The target is a bacterial tetratricopeptide repeat protein.

Target sequence: MIKTDPENALFHYMLGLEYLKAEHSGKAVEPLRESIRIKPDYSAAYRELGKALEKEEQTSEAIEIYEKGIDVAEEQGDLQTAKEMRVFVKRLHKK

Starting nanobody (both chains are numbered sequentially): EVQLVESGGGVVQPGGSLRLSCVASRIIVRRNVMAWYRQTPGNQRDWLATIITERTKEYADSVKGRFTVSRDNAKNTVYLQMNSLRPEDTALYYCRDQNNEYWGQGTLVTVSS

All structures and outcomes here are computed predictions, and none has been tested experimentally.

## Step 1: R31N and N99D

Combining R31N in CDR1 with N99D in CDR3 is computed to be strongly unfavorable relative to the starting design, which remains the baseline. The binder's Arg31 forms a salt bridge with target Glu75 and a backbone hydrogen bond to target Lys68, while its Asn99 rests against target Pro40. The variant has no reliable pose. Removing a positive charge and adding a negative one may suit this acidic neighborhood poorly.

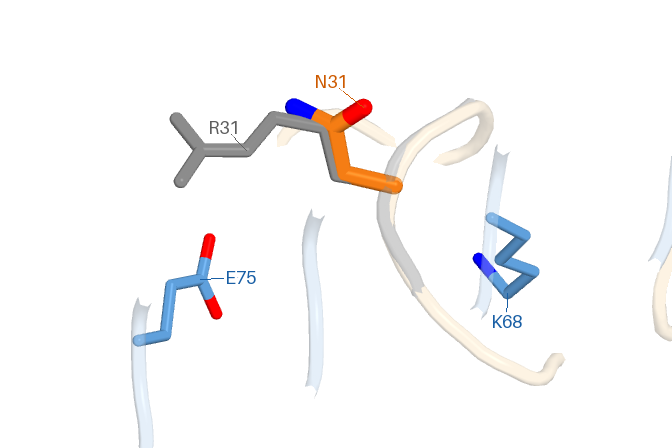
R31N overlaid on the baseline pose near target Lys68 and Glu75, with the old side chain gray, the new one orange and target residues blue. These views use one predicted model apiece and draw its polar contacts as dashes; some don't hold up in repeat predictions, and the text doesn't count them.

## Step 2: R31V and I52T

With R31V and the CDR2 edit I52T, the modelled interaction gets much weaker. The binder's Ile52 normally nestles against target Arg33, Ile36 and Lys68. Threonine offers less nonpolar surface there, and valine lacks arginine's charge and reach. Either could explain why no dependable pose emerges.

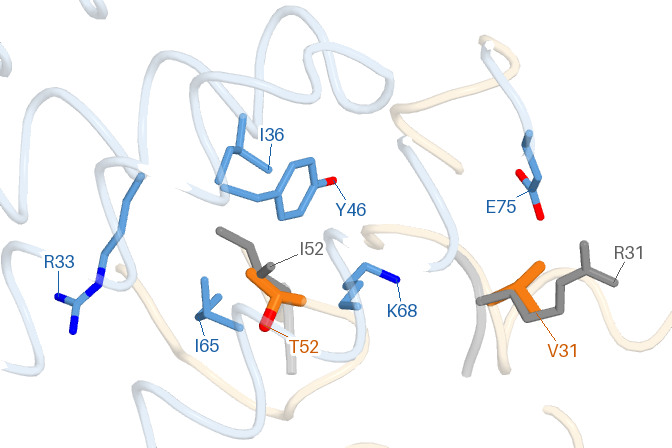
I52T and R31V on the baseline pose, with target Arg33, Ile36, Lys68 and Glu75.

## Step 3: N32G and N99K

N32G and N99K leave predicted binding essentially unchanged. In CDR1, Asn32 only grazes target Lys68, whereas Gly32 hydrogen-bonds to it through the backbone. Lys99 stays against target Pro40 and adds a salt bridge to target Glu75, and binder Arg31 gains one to target Asp71.

However, binder Tyr37 loses its hydrogen bond to target Arg37. Binder Ile52 and Thr53 stop packing against Lys68, though Ile52 gains a backbone hydrogen bond to it. The gains and losses appear to cancel, and neither edit is kept.

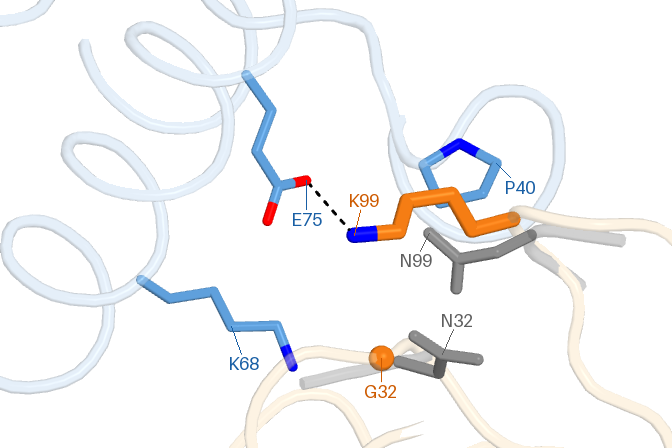
N99K and N32G with target Pro40, Lys68 and Glu75.

## Step 4: I52V and R55D

The CDR2 pair I52V and R55D is predicted to impair binding severely, leaving no credible pose. In the baseline, binder Arg55 lies along target Ser60, Glu61 and Glu64, holding Glu64 by a salt bridge and a backbone hydrogen bond. Aspartate would likely be repelled by those glutamates, and the smaller Val52 may also loosen the fit against target Ile36.

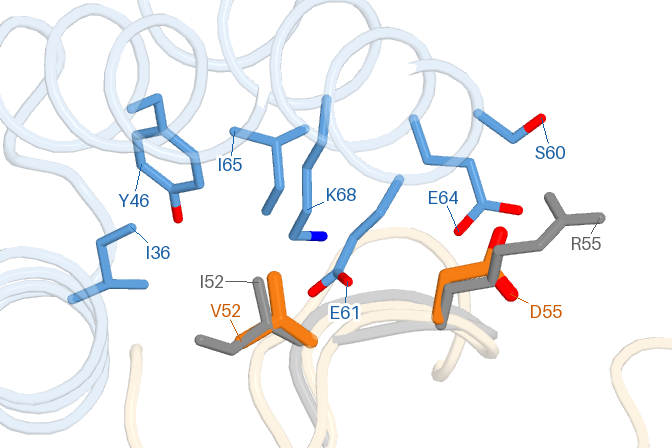
I52V and R55D on the baseline pose, with target Ile36, Ser60, Glu61 and Glu64.

## Step 5: R31Y and N32H

R31Y with N32H gives a large predicted loss. Rings replace both the binder's charged Arg31 and its small Asn32, and the nanobody can no longer be placed with confidence. The loop may need the charge, or may lack room for rings beside target Lys68.

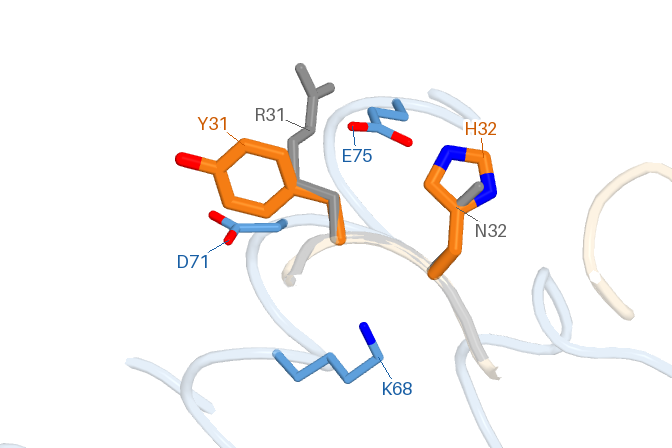
R31Y and N32H on the baseline pose, near target Lys68, Asp71 and Glu75.

## Step 6: R31F and V33I

Together, R31F and V33I are predicted to destabilize the complex greatly. The binder's Val33 sits against target Pro40, where isoleucine would keep the chemistry but add bulk. Phenylalanine removes the charge at binder position 31 and seems the more disruptive edit, but with the pose unresolved this is only an inference.

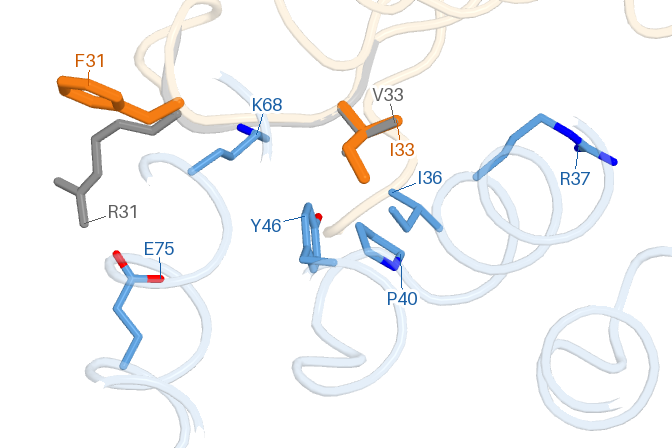
R31F and V33I on the baseline pose, with target Pro40, Lys68 and Glu75.

## Step 7: V33D and E58R

V33D and the CDR2 edit E58R are computed to be highly unfavorable, and no trustworthy pose remains. Aspartate puts a charge where binder Val33 meets the nonpolar ring of target Pro40. Binder Glu58 lies against target Arg33, close to the like charges of target Glu30 and Glu34. Arginine could relieve that repulsion but introduce another with Arg33.

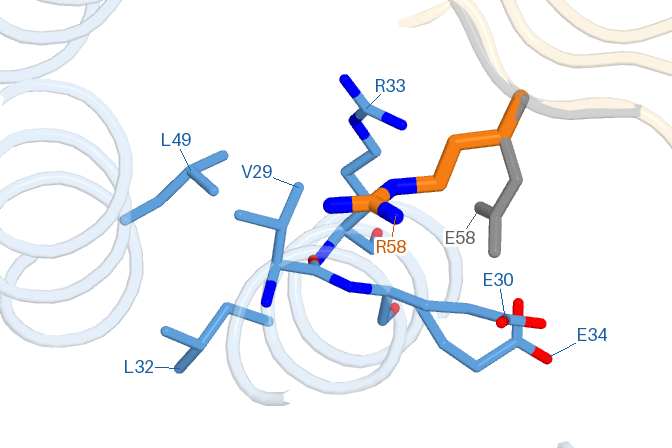
E58R on the baseline pose, among target Glu30, Arg33 and Glu34.

## Step 8: R31K and E58I

R31K plus E58I is predicted to improve binding, and both edits enter the baseline. Ile58 removes the negative charge near target Glu30 and Glu34 and packs against target Arg37 as well as Arg33. Arginine's hydrocarbon stem makes a reasonable partner for isoleucine, so this is a plausible source of the gain, though it is not tested alone.

Lys31 keeps the positive charge and the backbone hydrogen bond to target Lys68 but gives up the salt bridge to target Glu75, which is evidently dispensable. Elsewhere, binder Glu54 gains a backbone hydrogen bond to target Glu64, while binder Tyr37 loses its bond to Arg37 and Ile52 its packing against Arg33.

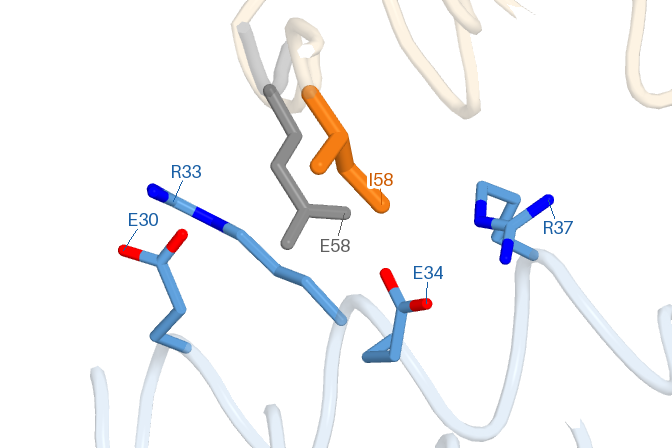
E58I with target Glu30, Arg33, Glu34 and Arg37.

## Step 9: T56S and Q98S

The modelled interaction gets stronger with T56S in CDR2 and Q98S in CDR3, and both are carried forward. Like threonine, Ser56 hydrogen-bonds to target Glu61 and packs against it and target Ile65. It also turns a packing contact with target Arg33 into a hydrogen bond, and binder Ile52 regains its contact with that arginine. Dropping the methyl group may let the hydroxyl settle between the two charged residues.

Ser98 loses the hydrogen bond from Gln98 to the backbone of target Arg37 and only brushes target Pro40. The contacts point toward Ser56, although the two effects are not separated.

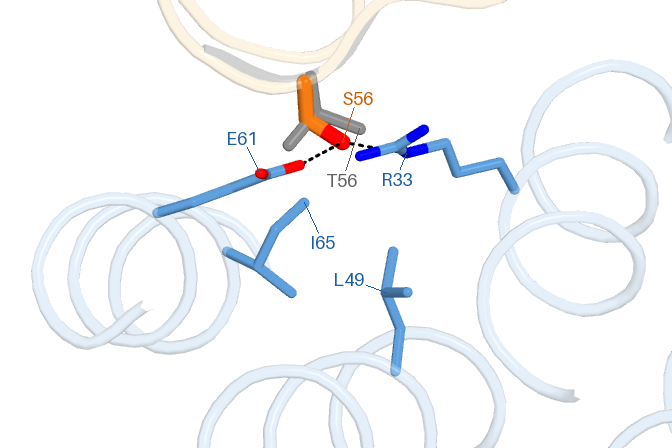
T56S with target Arg33, Glu61 and Ile65.

## Step 10: N32Y and E54V

A large predicted loss follows from N32Y and the CDR2 edit E54V, with no convincing pose. In the baseline, binder Asn32 makes only slight contact with target Lys68, as does binder Glu54 with target Glu64. Such light contacts explain little, though tyrosine may be too bulky for this part of CDR1.

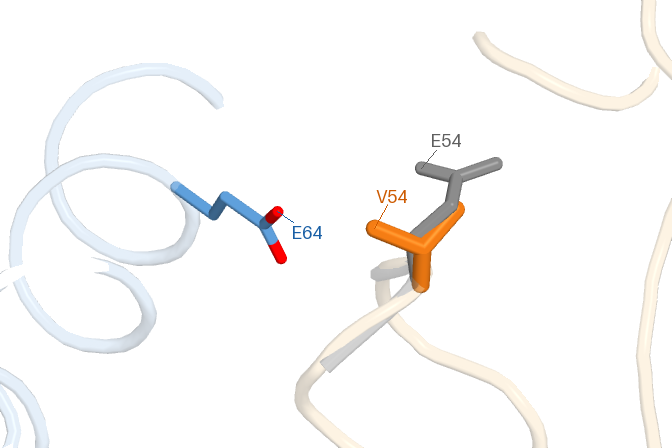
E54V on the baseline pose, beside target Glu64.

## Step 11: I28D and R30E

The CDR1 edits I28D and R30E are predicted to impair binding sharply. Binder Ile28 has no lasting contact with the target, and binder Arg30 just skims target Lys68, so direct contacts do not account for the loss of a reliable pose. Added negative charge, or a change in loop shape, may be responsible.

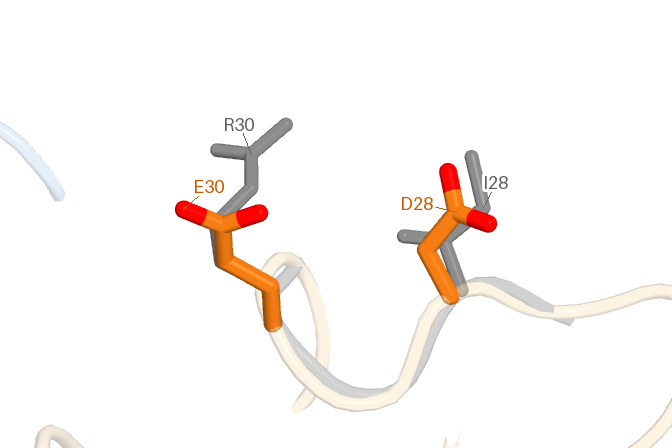
R30E and I28D on the baseline pose, with no target residue near enough to draw.

## Step 12: I28D and E54V

Pairing I28D with E54V makes the modelled interaction far weaker, and the pose is again uncertain. Neither binder position makes much contact with the target. Ile28 might instead support CDR1 from within, a role aspartate would fill poorly.

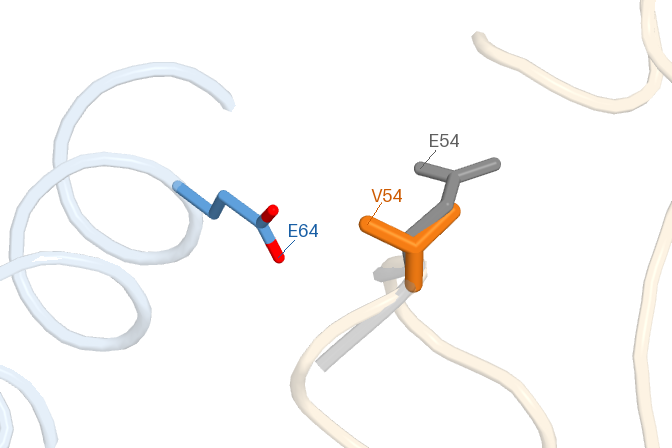
E54V next to target Glu64, overlaid on the baseline pose.

## Step 13: K31W and I58N

K31W with I58N is predicted to destabilize the complex markedly, and no firm pose is found. Tryptophan puts a large neutral ring in place of binder Lys31, whose backbone bonds to target Lys68. Polar asparagine replaces binder Ile58, which by now packs against target Arg33, Glu34 and Arg37. Either edit could be costly.

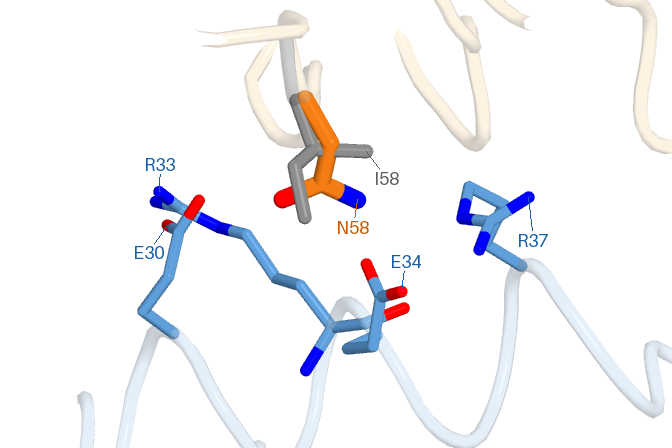
I58N on the baseline pose, with target Arg33, Glu34 and Arg37.

## Step 14: T50V and R55K

The conservative CDR2 edits T50V and R55K are computed to be very unfavorable, although the pose survives. Val50 packs against target Arg37 just as threonine does. Lys55 keeps arginine's packing and its backbone hydrogen bond to target Glu64, and adds a hydrogen bond to target Ser60, but the salt bridge to Glu64 disappears. Binder Ile58 also loses contact with target Glu34.

Arginine's broad guanidinium group may engage Glu64 in a way lysine cannot, though the missing Thr50 hydroxyl could matter too.

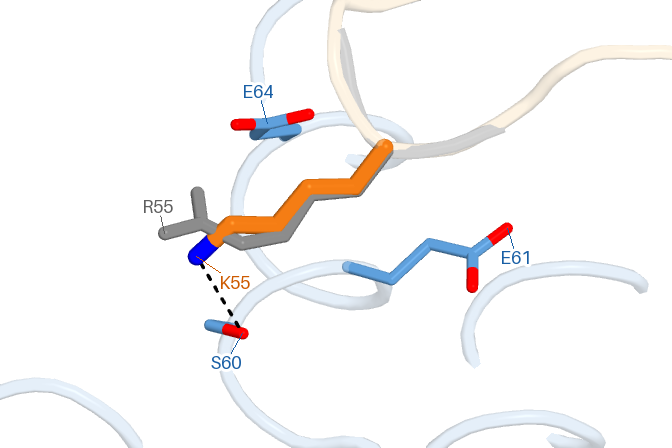
R55K with target Ser60, Glu61 and Glu64.

## Step 15: E54V and E101G

E54V with the CDR3 edit E101G brings a predicted gain and becomes the baseline. Contacts do not explain it: Val54 touches target Glu64 as lightly as Glu54 does, and binder position 101 has no stable contact before or after. The only new feature, binder Arg71 in the framework approaching target Lys68, brings like charges together.

Shedding negative charge may help against this glutamate-rich surface. Since Val54 is tolerated here, N32Y and I28D become the likelier causes of the losses in steps 10 and 12.

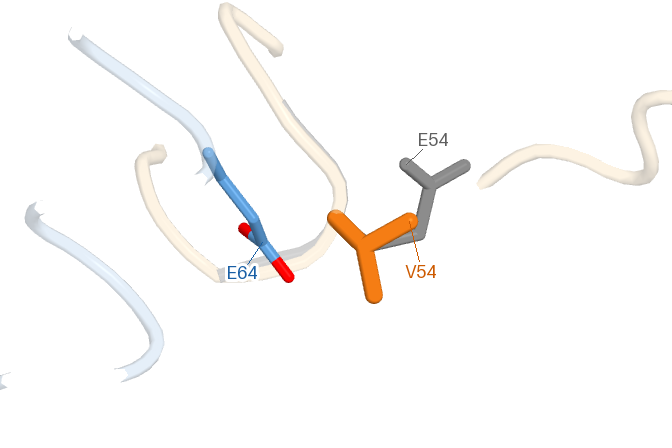
E54V beside target Glu64.

## Step 16: I28D and N32Y

I28D combined with N32Y is predicted to impair binding heavily, leaving no reliable pose. Binder Asn32 now makes a backbone hydrogen bond to target Lys68, while Ile28 still has no steady target contact. Either edit may distort CDR1 and pull its backbone away from the lysine.

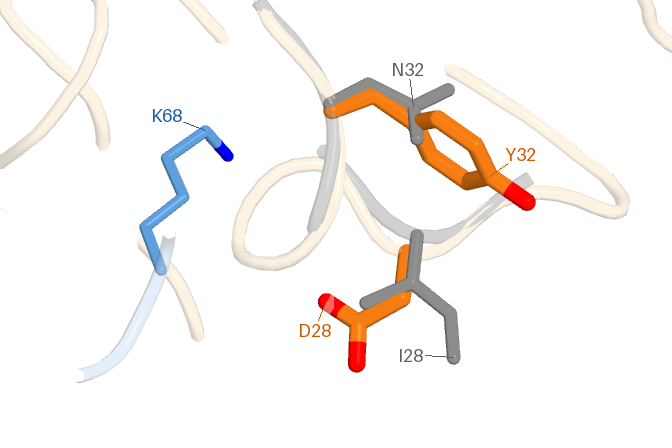
N32Y and I28D on the baseline pose, with target Lys68.

## The best design and what the target favors

The best design comes from step 15 and carries R31K, E54V, T56S, E58I, Q98S and E101G. It is a large predicted gain over the start, with a confidently modelled interface.

Final sequence: EVQLVESGGGVVQPGGSLRLSCVASRIIVRKNVMAWYRQTPGNQRDWLATIITVRSKIYADSVKGRFTVSRDNAKNTVYLQMNSLRPEDTALYYCRDSNNGYWGQGTLVTVSS

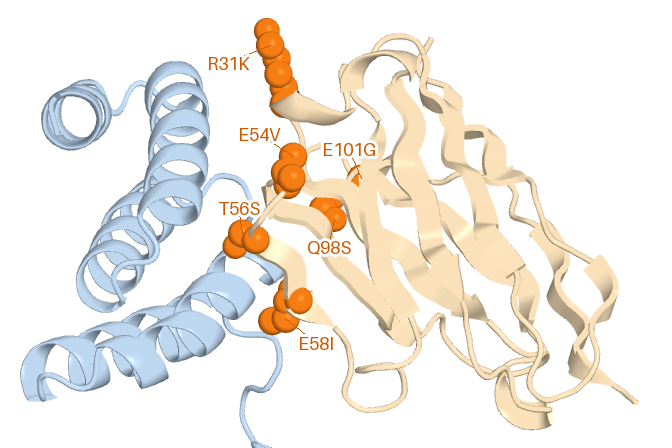
The final complex, with the target pale blue, the binder pale orange and the edited side chains as orange spheres.

The predictions favor a binder whose CDR2 lies across the target's helices. They favor arginine at binder position 55 for target Glu64, which binder Thr53 also hydrogen-bonds, and a small hydroxyl side chain at 56 between target Arg33 and Glu61. Nonpolar isoleucines suit position 52, against target Arg33, Ile36 and Lys68, and position 58, against target Arg33, Glu34 and Arg37. Binder Trp47 and Thr50 also cover Arg37, while Val33 and Asn99 meet the target's loop residue Pro40.

In CDR1, binder residues 30 to 32 hold target Lys68 through backbone hydrogen bonds. The predictions favor arginine or lysine at 31, a small residue at 32 and retaining Ile28. They argue against acidic residues in CDR1, rings at 31 or 32, shrinking Ile52 and replacing Arg55. Because every edit is tested in a pair, these single-position preferences remain inferences.